Interviewer: The target is the K(+)/H(+) antiporter subunit KhtT from Actinomycetes, possibly just one domain of it.

Its sequence is: MSDVGIRIEKVDLPGIGFRHDLVTEGGRRISVVSHRDGERDLGVFDEDDPDACRDTIPLNDDEAAALADVLGTSVMMSRLTSLSDETAGLFTEQIALPTDSPFLNHPLGDTKARTRTHSSIVAIVRDGQLIPSPTPAEVLRAGDVIVAVGTRRGLDGVARLLAHGPD

The starting minibinder is: PSEEELEALRRRPPISAEVVVQVGRRILEDLFDPDDPRSAETVALEILVLAVQILESVGRISLAVQLEAHRRILRLVREFRRRARQ

This is the structural model for those sequences.
Amino acid sequence: MSDVGIRIEKVDLPGIGFRHDLVTEGGRRISVVSHRDGERDLGVFDEDDPDACRDTIPLNDDEAAALADVLGTSVMMSRLTSLSDETAGLFTEQIALPTDSPFLNHPLGDTKARTRTHSSIVAIVRDGQLIPSPTPAEVLRAGDVIVAVGTRRGLDGVARLLAHGPD
Amino acid sequence: PSEEELEALRRRPPISAEVVVQVGRRILEDLFDPDDPRSAETVALEILVLAVQILESVGRISLAVQLEAHRRILRLVREFRRRARQ
Repeated sequence: MSDVGIRIEKVDLPGIGFRHDLVTEGGRRISVVSHRDGERDLGVFDEDDPDACRDTIPLNDDEAAALADVLGTSVMMSRLTSLSDETAGLFTEQIALPTDSPFLNHPLGDTKARTRTHSSIVAIVRDGQLIPSPTPAEVLRAGDVIVAVGTRRGLDGVARLLAHGPD
Repeated sequence: PSEEELEALRRRPPISAEVVVQVGRRILEDLFDPDDPRSAETVALEILVLAVQILESVGRISLAVQLEAHRRILRLVREFRRRARQ
């Protein structure tokens, strides 16, 4: 089920494109006019008269995408925060592979990080490129940034493991 | 943020839904118990947020990608739990 679009209405605008309208609980109307040429106008309406447009803001594709991403990410973060008593207490961390790590030039699997720290190594960033979900055979290289998920204690354990080996 | 910082963020490579799901699957399989009493929806949302937080550091994730990845991760959580009951 999508958590987007509750009480949004779409209106075709012949010769122009279409408009999506949202009325907030406070009674304010927000509209987005999507033109056929790909341009968008964001409209904010008077709080006392939802049919009286107060201002319109043109948005290009990149601006519209950025606004949508900010709004969507913020909502998802807010939902997770409201469920804090129901979360597993997991955090994310980027850990630079130490230049003197005992695992340098060894397979990721040699760390046994999951079993030793109860944390997951979910990606490696190498030369600005992402290696998602690396297999145990993935050889660790100088300059790698290890991306891990775990509890605070687990992530501290991953950092110690990568720096000093198992102990 | 500076104008240069804002432009740099805009130029970061797009992250696909497949990559978000791939990371989410790893999180699910490594850190979640099929007997977790929370709803599949709650678990999937937590996994999505974690995956997005990780990947935002290396690329741009559109709302459309987040929504598609959410649907796919929810399916994975349900399958993960179904498999464990057999």

Designer: All structures and binding outcomes here are computed predictions, with no experiment behind them.

Interviewer: The first round gives the binder leucine in place of Arg26, glutamate in place of Leu45 and tyrosine in place of Leu67. Stronger or weaker?

Designer: Far weaker, by prediction. In the parent sequence, Arg26 on helix 2 hydrogen-bonds to the target's backbone at Ile121, Ser133 and Pro134, which leucine's side chain cannot do. Leu45 on helix 3 rests against target Arg79, and Leu67 on helix 4 grazes target Met76. The variant cannot be placed reliably, so its contacts are unknown.

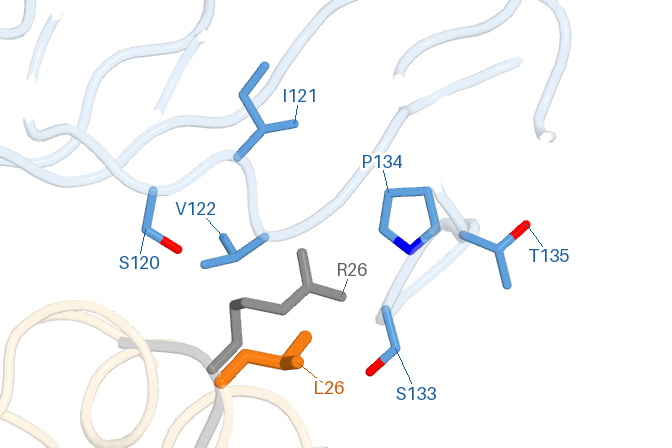
Leucine in place of Arg26 near target Ile121, Ser133 and Pro134, with the old side chain gray, the new one orange and target residues blue. Only one of the repeated predictions is pictured each time, with dashes for its possible hydrogen bonds; the text goes by what most predictions agree on, which may be fewer bonds.

Interviewer: Does alanine in place of Arg26, with valine in place of Leu63, cost us anything?

Designer: Yes, predicted binding drops. Alanine only brushes the target and loses arginine's hydrogen bonds. On helix 4, Val63 touches target Asp69 but lacks leucine's backbone hydrogen bond to it and its contact with Ala68. Either loss could matter.

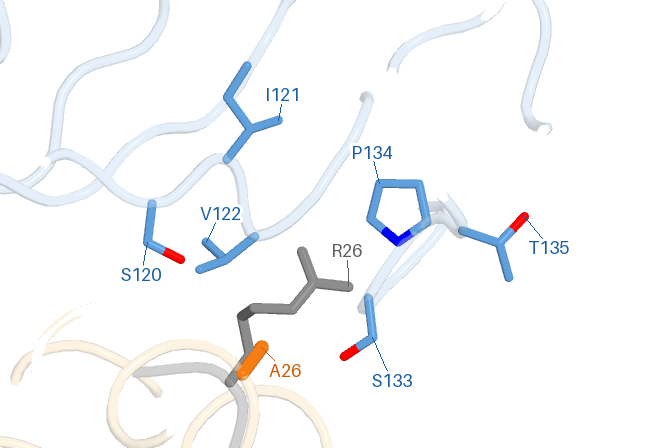
Alanine in place of Arg26, near target Ser120, Val122 and Ser133.

Interviewer: Might histidine in place of Glu46 and arginine in place of Leu50 bind more poorly?

Designer: Yes, poorer binding is expected. Both sit on helix 3. Histidine loses Glu46's hydrogen bond to the backbone of target Ala88. Leu50 lies against the target's Leu90, Thr92 and Val149; arginine reaches only Leu90, bonding to its backbone. A charge probably suits this largely nonpolar patch poorly.

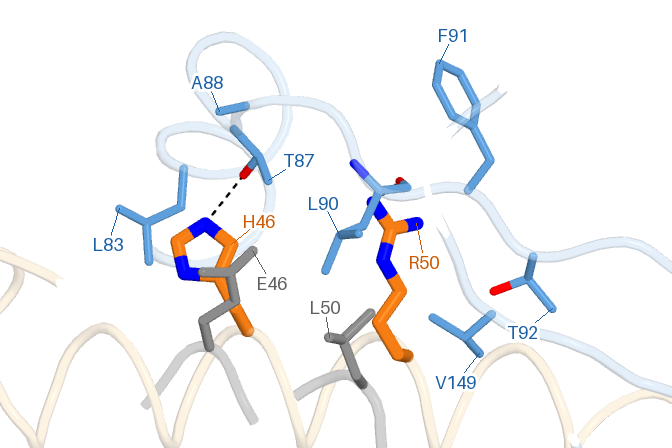
Histidine in place of Glu46 and arginine in place of Leu50, near target Thr87, Ala88 and Leu90.

Interviewer: Are threonine in place of Leu31, glutamine in place of Arg38 and leucine in place of Glu41 likely to make it stickier?

Designer: No, much less sticky in the prediction. Leu31, on helix 2, nestles among the target's Leu90, Ser119, Ser120 and Val149, which the shorter threonine hardly reaches. Glutamine loses the hydrogen bond from Arg38, in a loop, to target Glu86's backbone. Neither residue at 41 holds a contact, and the binder shifts position.

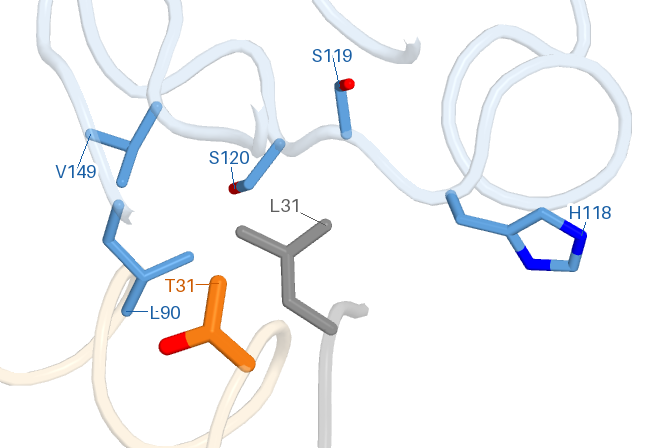
Threonine in place of Leu31, near target Leu90, Ser120 and Val149.

Interviewer: Is valine in place of Glu41, with alanine in place of Leu50, stronger or weaker than the parent sequence?

Designer: Weaker, as modelled. Position 41, on helix 3, still makes no lasting contact. Alanine merely skims target Thr92 and gives up Leu90 and Val149, so lost nonpolar bulk is the likelier cause.

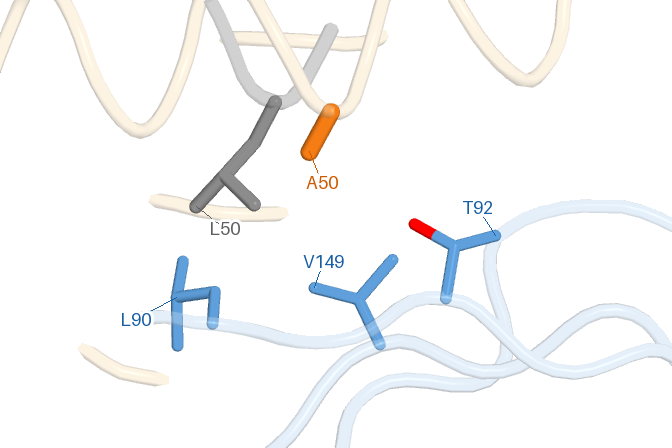
Alanine in place of Leu50, near target Leu90, Thr92 and Val149.

Interviewer: Is there a cost to methionine in place of Val19 and phenylalanine in place of Arg26?

Designer: Yes, some predicted binding is lost. Methionine, on helix 2, meets target Pro132 as valine does. Phenylalanine still covers target Val122 and Ser133 but cannot donate hydrogen bonds, suggesting that bulk alone cannot replace arginine.

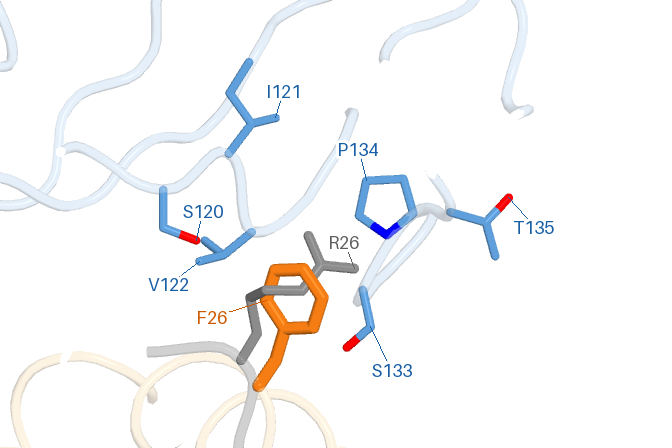
Phenylalanine in place of Arg26, near target Val122 and Ser133.

Interviewer: Might tyrosine in place of Leu31 and methionine in place of Leu45 weaken binding?

Designer: Yes, it should be far poorer. Tyrosine keeps most of leucine's partners and adds hydrogen bonds to the target's backbone at His118 and Val149. However, Met45 scarcely meets target Arg79, and the binder's Phe32 and Arg38 lose contacts. The ring may disturb the neighbouring loop, though the contacts hardly explain so large a drop.

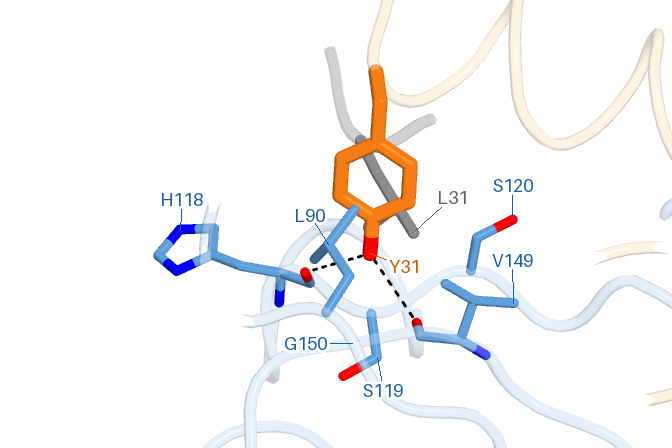
Tyrosine in place of Leu31, near target Leu90, His118 and Val149.

Interviewer: Would threonine in place of Val19, alanine in place of Gln22 and glutamate in place of Leu63 make it stickier?

Designer: No, predicted binding is about unchanged, so the parent sequence stays. Threonine keeps target Pro132. Ala22, on helix 2, loses the backbone hydrogen bond with target Ser133, and Glu63 trades the target's Ala68 and Asp69 for Thr73. These positions appear tolerant.

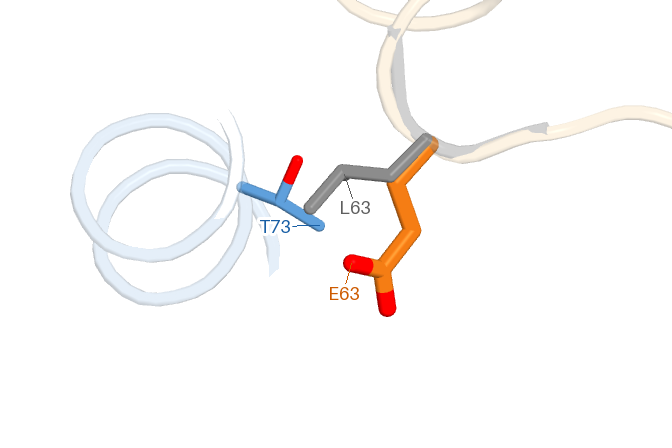
Glutamate in place of Leu63 near target Thr73, with the old binder laid onto the new pose.

Interviewer: Stronger or weaker with tyrosine in place of Arg26 and methionine in place of Ile61?

Designer: Much weaker, the prediction says. Loop position 61 just grazes target Asp69 either way. Tyrosine lies against target Val122 and Ser133, but its hydroxyl restores none of arginine's backbone bonds, again pointing to their importance.

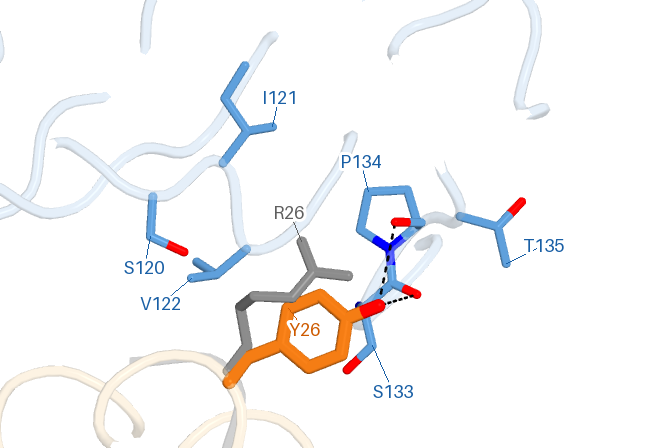
Tyrosine in place of Arg26, near target Ile121, Val122 and Ser133.

Interviewer: Do phenylalanine in place of Leu50 and isoleucine in place of Leu55 cost anything?

Designer: No, modelled binding holds, though the parent sequence is kept. Phenylalanine retains the target's Leu90 and Thr92 and exchanges Val149 for Phe91. Ile55, on helix 3, still meets target Leu130. Position 50 seems to accept either large hydrophobic side chain.

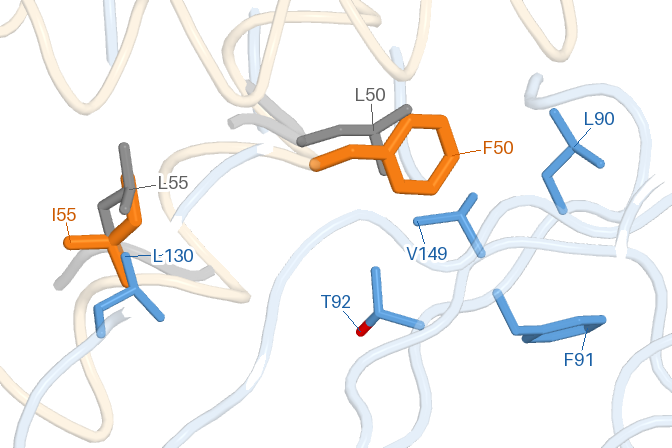
Phenylalanine in place of Leu50 and isoleucine in place of Leu55, near target Leu90, Phe91, Thr92 and Leu130.

Interviewer: Might histidine in place of both Leu31 and Phe32 bind more poorly?

Designer: Yes, far poorer binding is expected. His31 hydrogen-bonds to target Ser120 and the backbone of Val149, while His32, in the loop, lets go of target Leu90. Polar bonds must repay the cost of shedding water, and these may not make up for the lost hydrophobic contact.

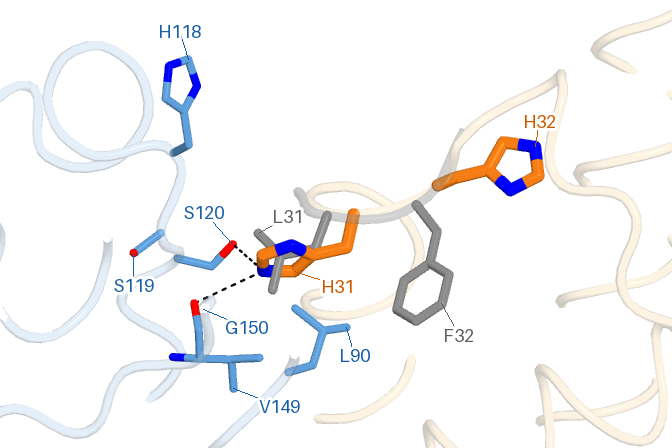
Histidine in place of Leu31 and Phe32, near target Leu90, Ser120 and Val149.

Interviewer: Are lysine in place of Leu31, phenylalanine in place of Ser57 and methionine in place of Leu67 likely to add stickiness?

Designer: No, the variant is likely far less sticky, and has no trustworthy modelled position. Lysine could put a charge beside the target's Leu90 and Val149. Phenylalanine cannot make the hydrogen bond from Ser57, on helix 3, to target Gln94. Leu67 has little contact to lose.

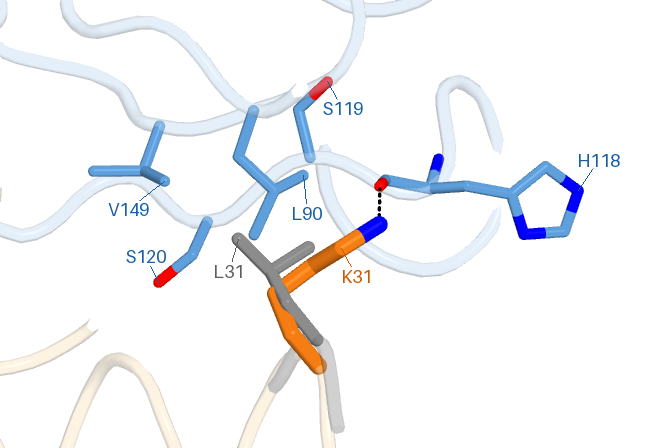
Lysine in place of Leu31, near target Leu90, Ser120 and Val149.

Interviewer: Is phenylalanine in place of Leu48, with proline in place of Ser57, stronger or weaker?

Designer: Stronger, by prediction, and this becomes the parent sequence. Phe48, on helix 3, meets target Met76 as leucine does, and aromatic rings often pair well with methionine. Proline drops the bond to target Gln94, while the binder's Arg38, Leu50 and Gln66 gain contacts and others loosen. Neither replacement can be credited alone.

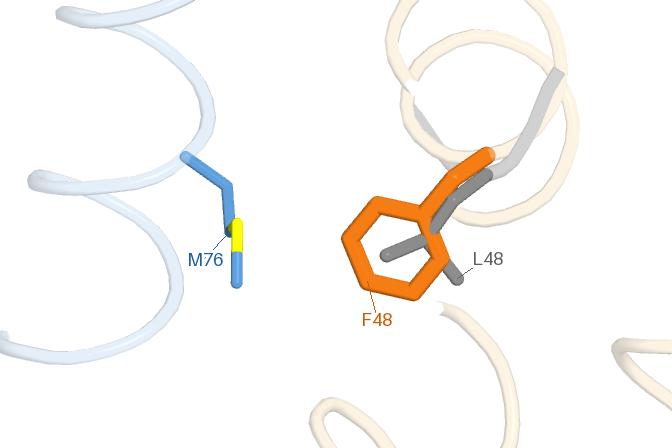
Phenylalanine in place of Leu48, beside target Met76.

Interviewer: Do asparagine in place of Arg38 and valine in place of Leu45 cost us binding?

Designer: Yes, the computed binding falls. Asparagine, perhaps too short, loses arginine's hold on the target's Glu86, Thr87 and Ala88. Valine keeps target Leu80 but swaps Arg79 for Leu83, and the binder's Glu46 loses its bond to target Ala88.

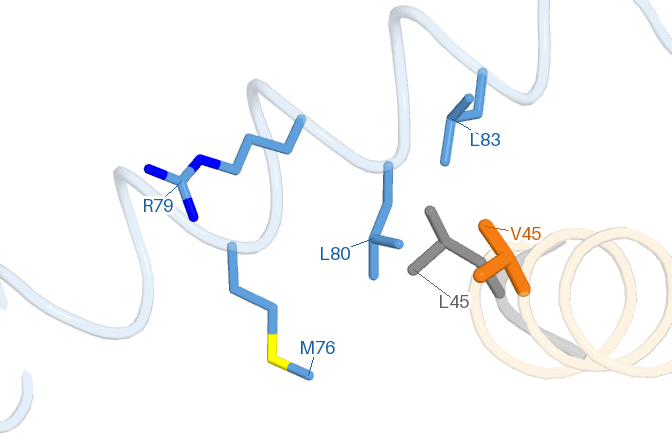
Valine in place of Leu45, near target Arg79, Leu80 and Leu83.

Interviewer: Might proline in place of Leu31, tyrosine in place of Phe48 and phenylalanine in place of Leu67 bind more poorly?

Designer: Yes, far more poorly in the model, which finds no dependable placement. Proline may distort helix 2 while removing leucine's contacts. Tyrosine adds a hydroxyl to the ring that meets target Met76, and Leu67 has no stable contact in the parent sequence. Their effects cannot be separated.

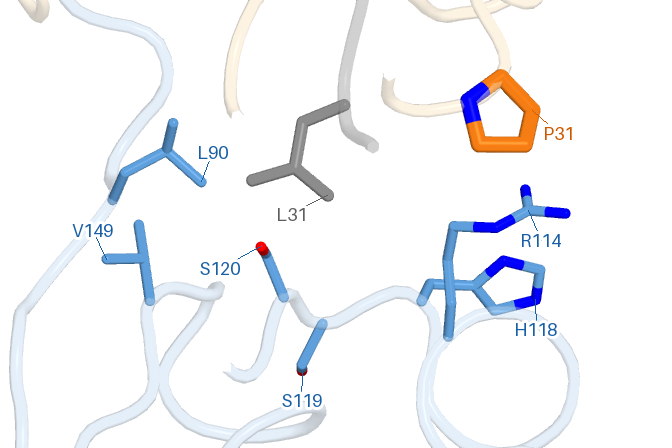
Proline in place of Leu31 near target Leu90 and Val149, with the variant laid onto the earlier design's pose.

Interviewer: Is it likely stickier with arginine in place of Gln22, lysine in place of Leu31 and methionine in place of Arg38?

Designer: No, much less sticky is the prediction, and the binding position is again uncertain. Gln22's contacts with target Pro132 and Ser133 already look dispensable. The likelier problems are a charge in leucine's site and methionine's inability to bond to target Glu86 as arginine does.

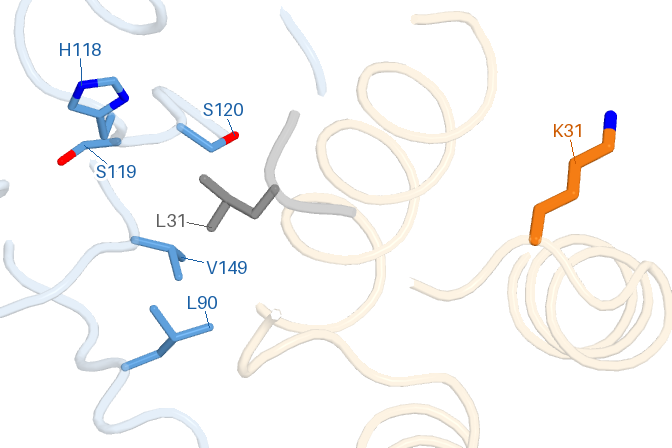
Lysine in place of Leu31 near target Leu90 and Val149, with the variant laid onto the earlier design's pose.

Interviewer: Stronger or weaker with leucine in place of Gln22, proline in place of Ser39 and alanine in place of Ile54?

Designer: Stronger, as modelled, so all three enter the parent sequence. Leu22 only brushes target Pro132 and Ser133, and loop position 39 has no lasting contact either way. Ala54, on helix 3, keeps target Thr92 but gives up Val122 and Val147. Meanwhile the binder's Val23 regains target Val122, Phe32 regains Leu90, and Arg26 adds a hydrogen bond to Ser133. Alanine may let the helices settle, or proline may stiffen the loop, but neither is tested alone.

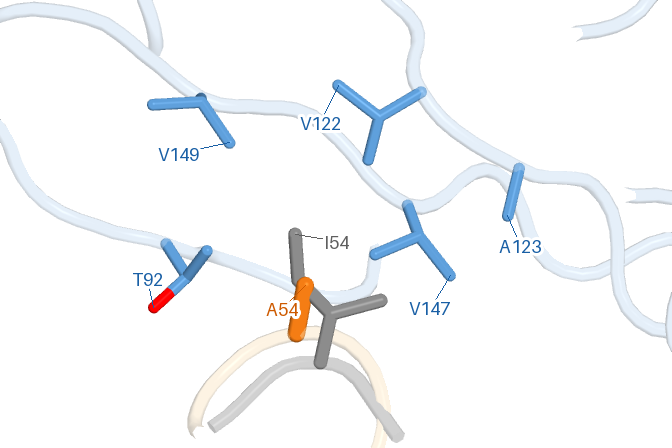
Alanine in place of Ile54, near target Thr92, Val122 and Val147.

Interviewer: Do asparagine in place of Leu31 and arginine in place of Glu46 cost anything?

Designer: Yes, a great deal of predicted binding. Asparagine makes only glancing contact with target Leu90 and Ser120. Arginine reverses the charge at 46 and loses target Leu80 and the bond to Ala88's backbone. A new salt bridge from binder Arg60 to target Asp69 apparently does not compensate.

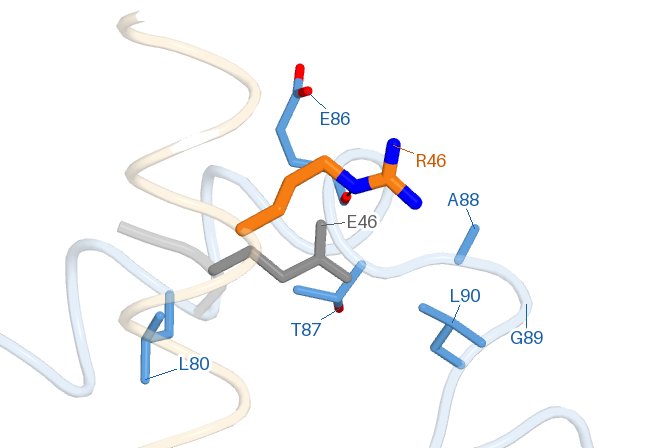
Arginine in place of Glu46, near target Leu80, Thr87 and Ala88.

Interviewer: Which design is best overall?

Designer: The one carrying Leu22, Pro39, Phe48, Ala54 and Pro57. It is predicted to bind far better than the start, with a confidently modelled interface.

Its sequence is: PSEEELEALRRRPPISAEVVVLVGRRILEDLFDPDDPRPAETVALEIFVLAVQALEPVGRISLAVQLEAHRRILRLVREFRRRARQ

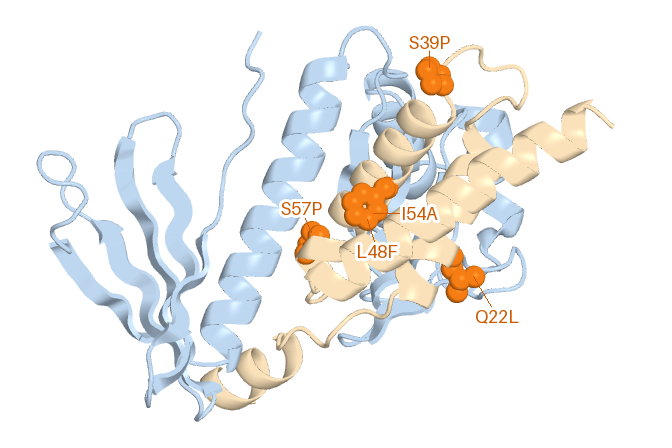
The whole final complex, with the target pale blue, the binder pale orange and side chains that differ from the start as orange spheres.

Interviewer: What does this target want from a binder?

Designer: On helix 2, the predictions favor arginine at 26, donating hydrogen bonds to the target's backbone, and leucine at 31, against target Leu90 and Val149. Every variant altering either fares worse, though always alongside other replacements. Asp30, never varied, pairs with target Arg114 and Ser120.

They also favor Arg38 and Glu46 bonding to the target's Glu86 to Ala88 loop, and a hydrophobic face on helix 3: Leu45, Phe48 and Val49 against the target helix bearing Met76 and Leu80, and leucine or phenylalanine at 50 against target Leu90. Positions 19, 22 and 63 look flexible, and 54 can be small.

The predictions argue against polar, charged, aromatic or proline side chains at 31, shrinking or charging 50, and giving up the backbone hydrogen bonds made by 26, 38 and 46.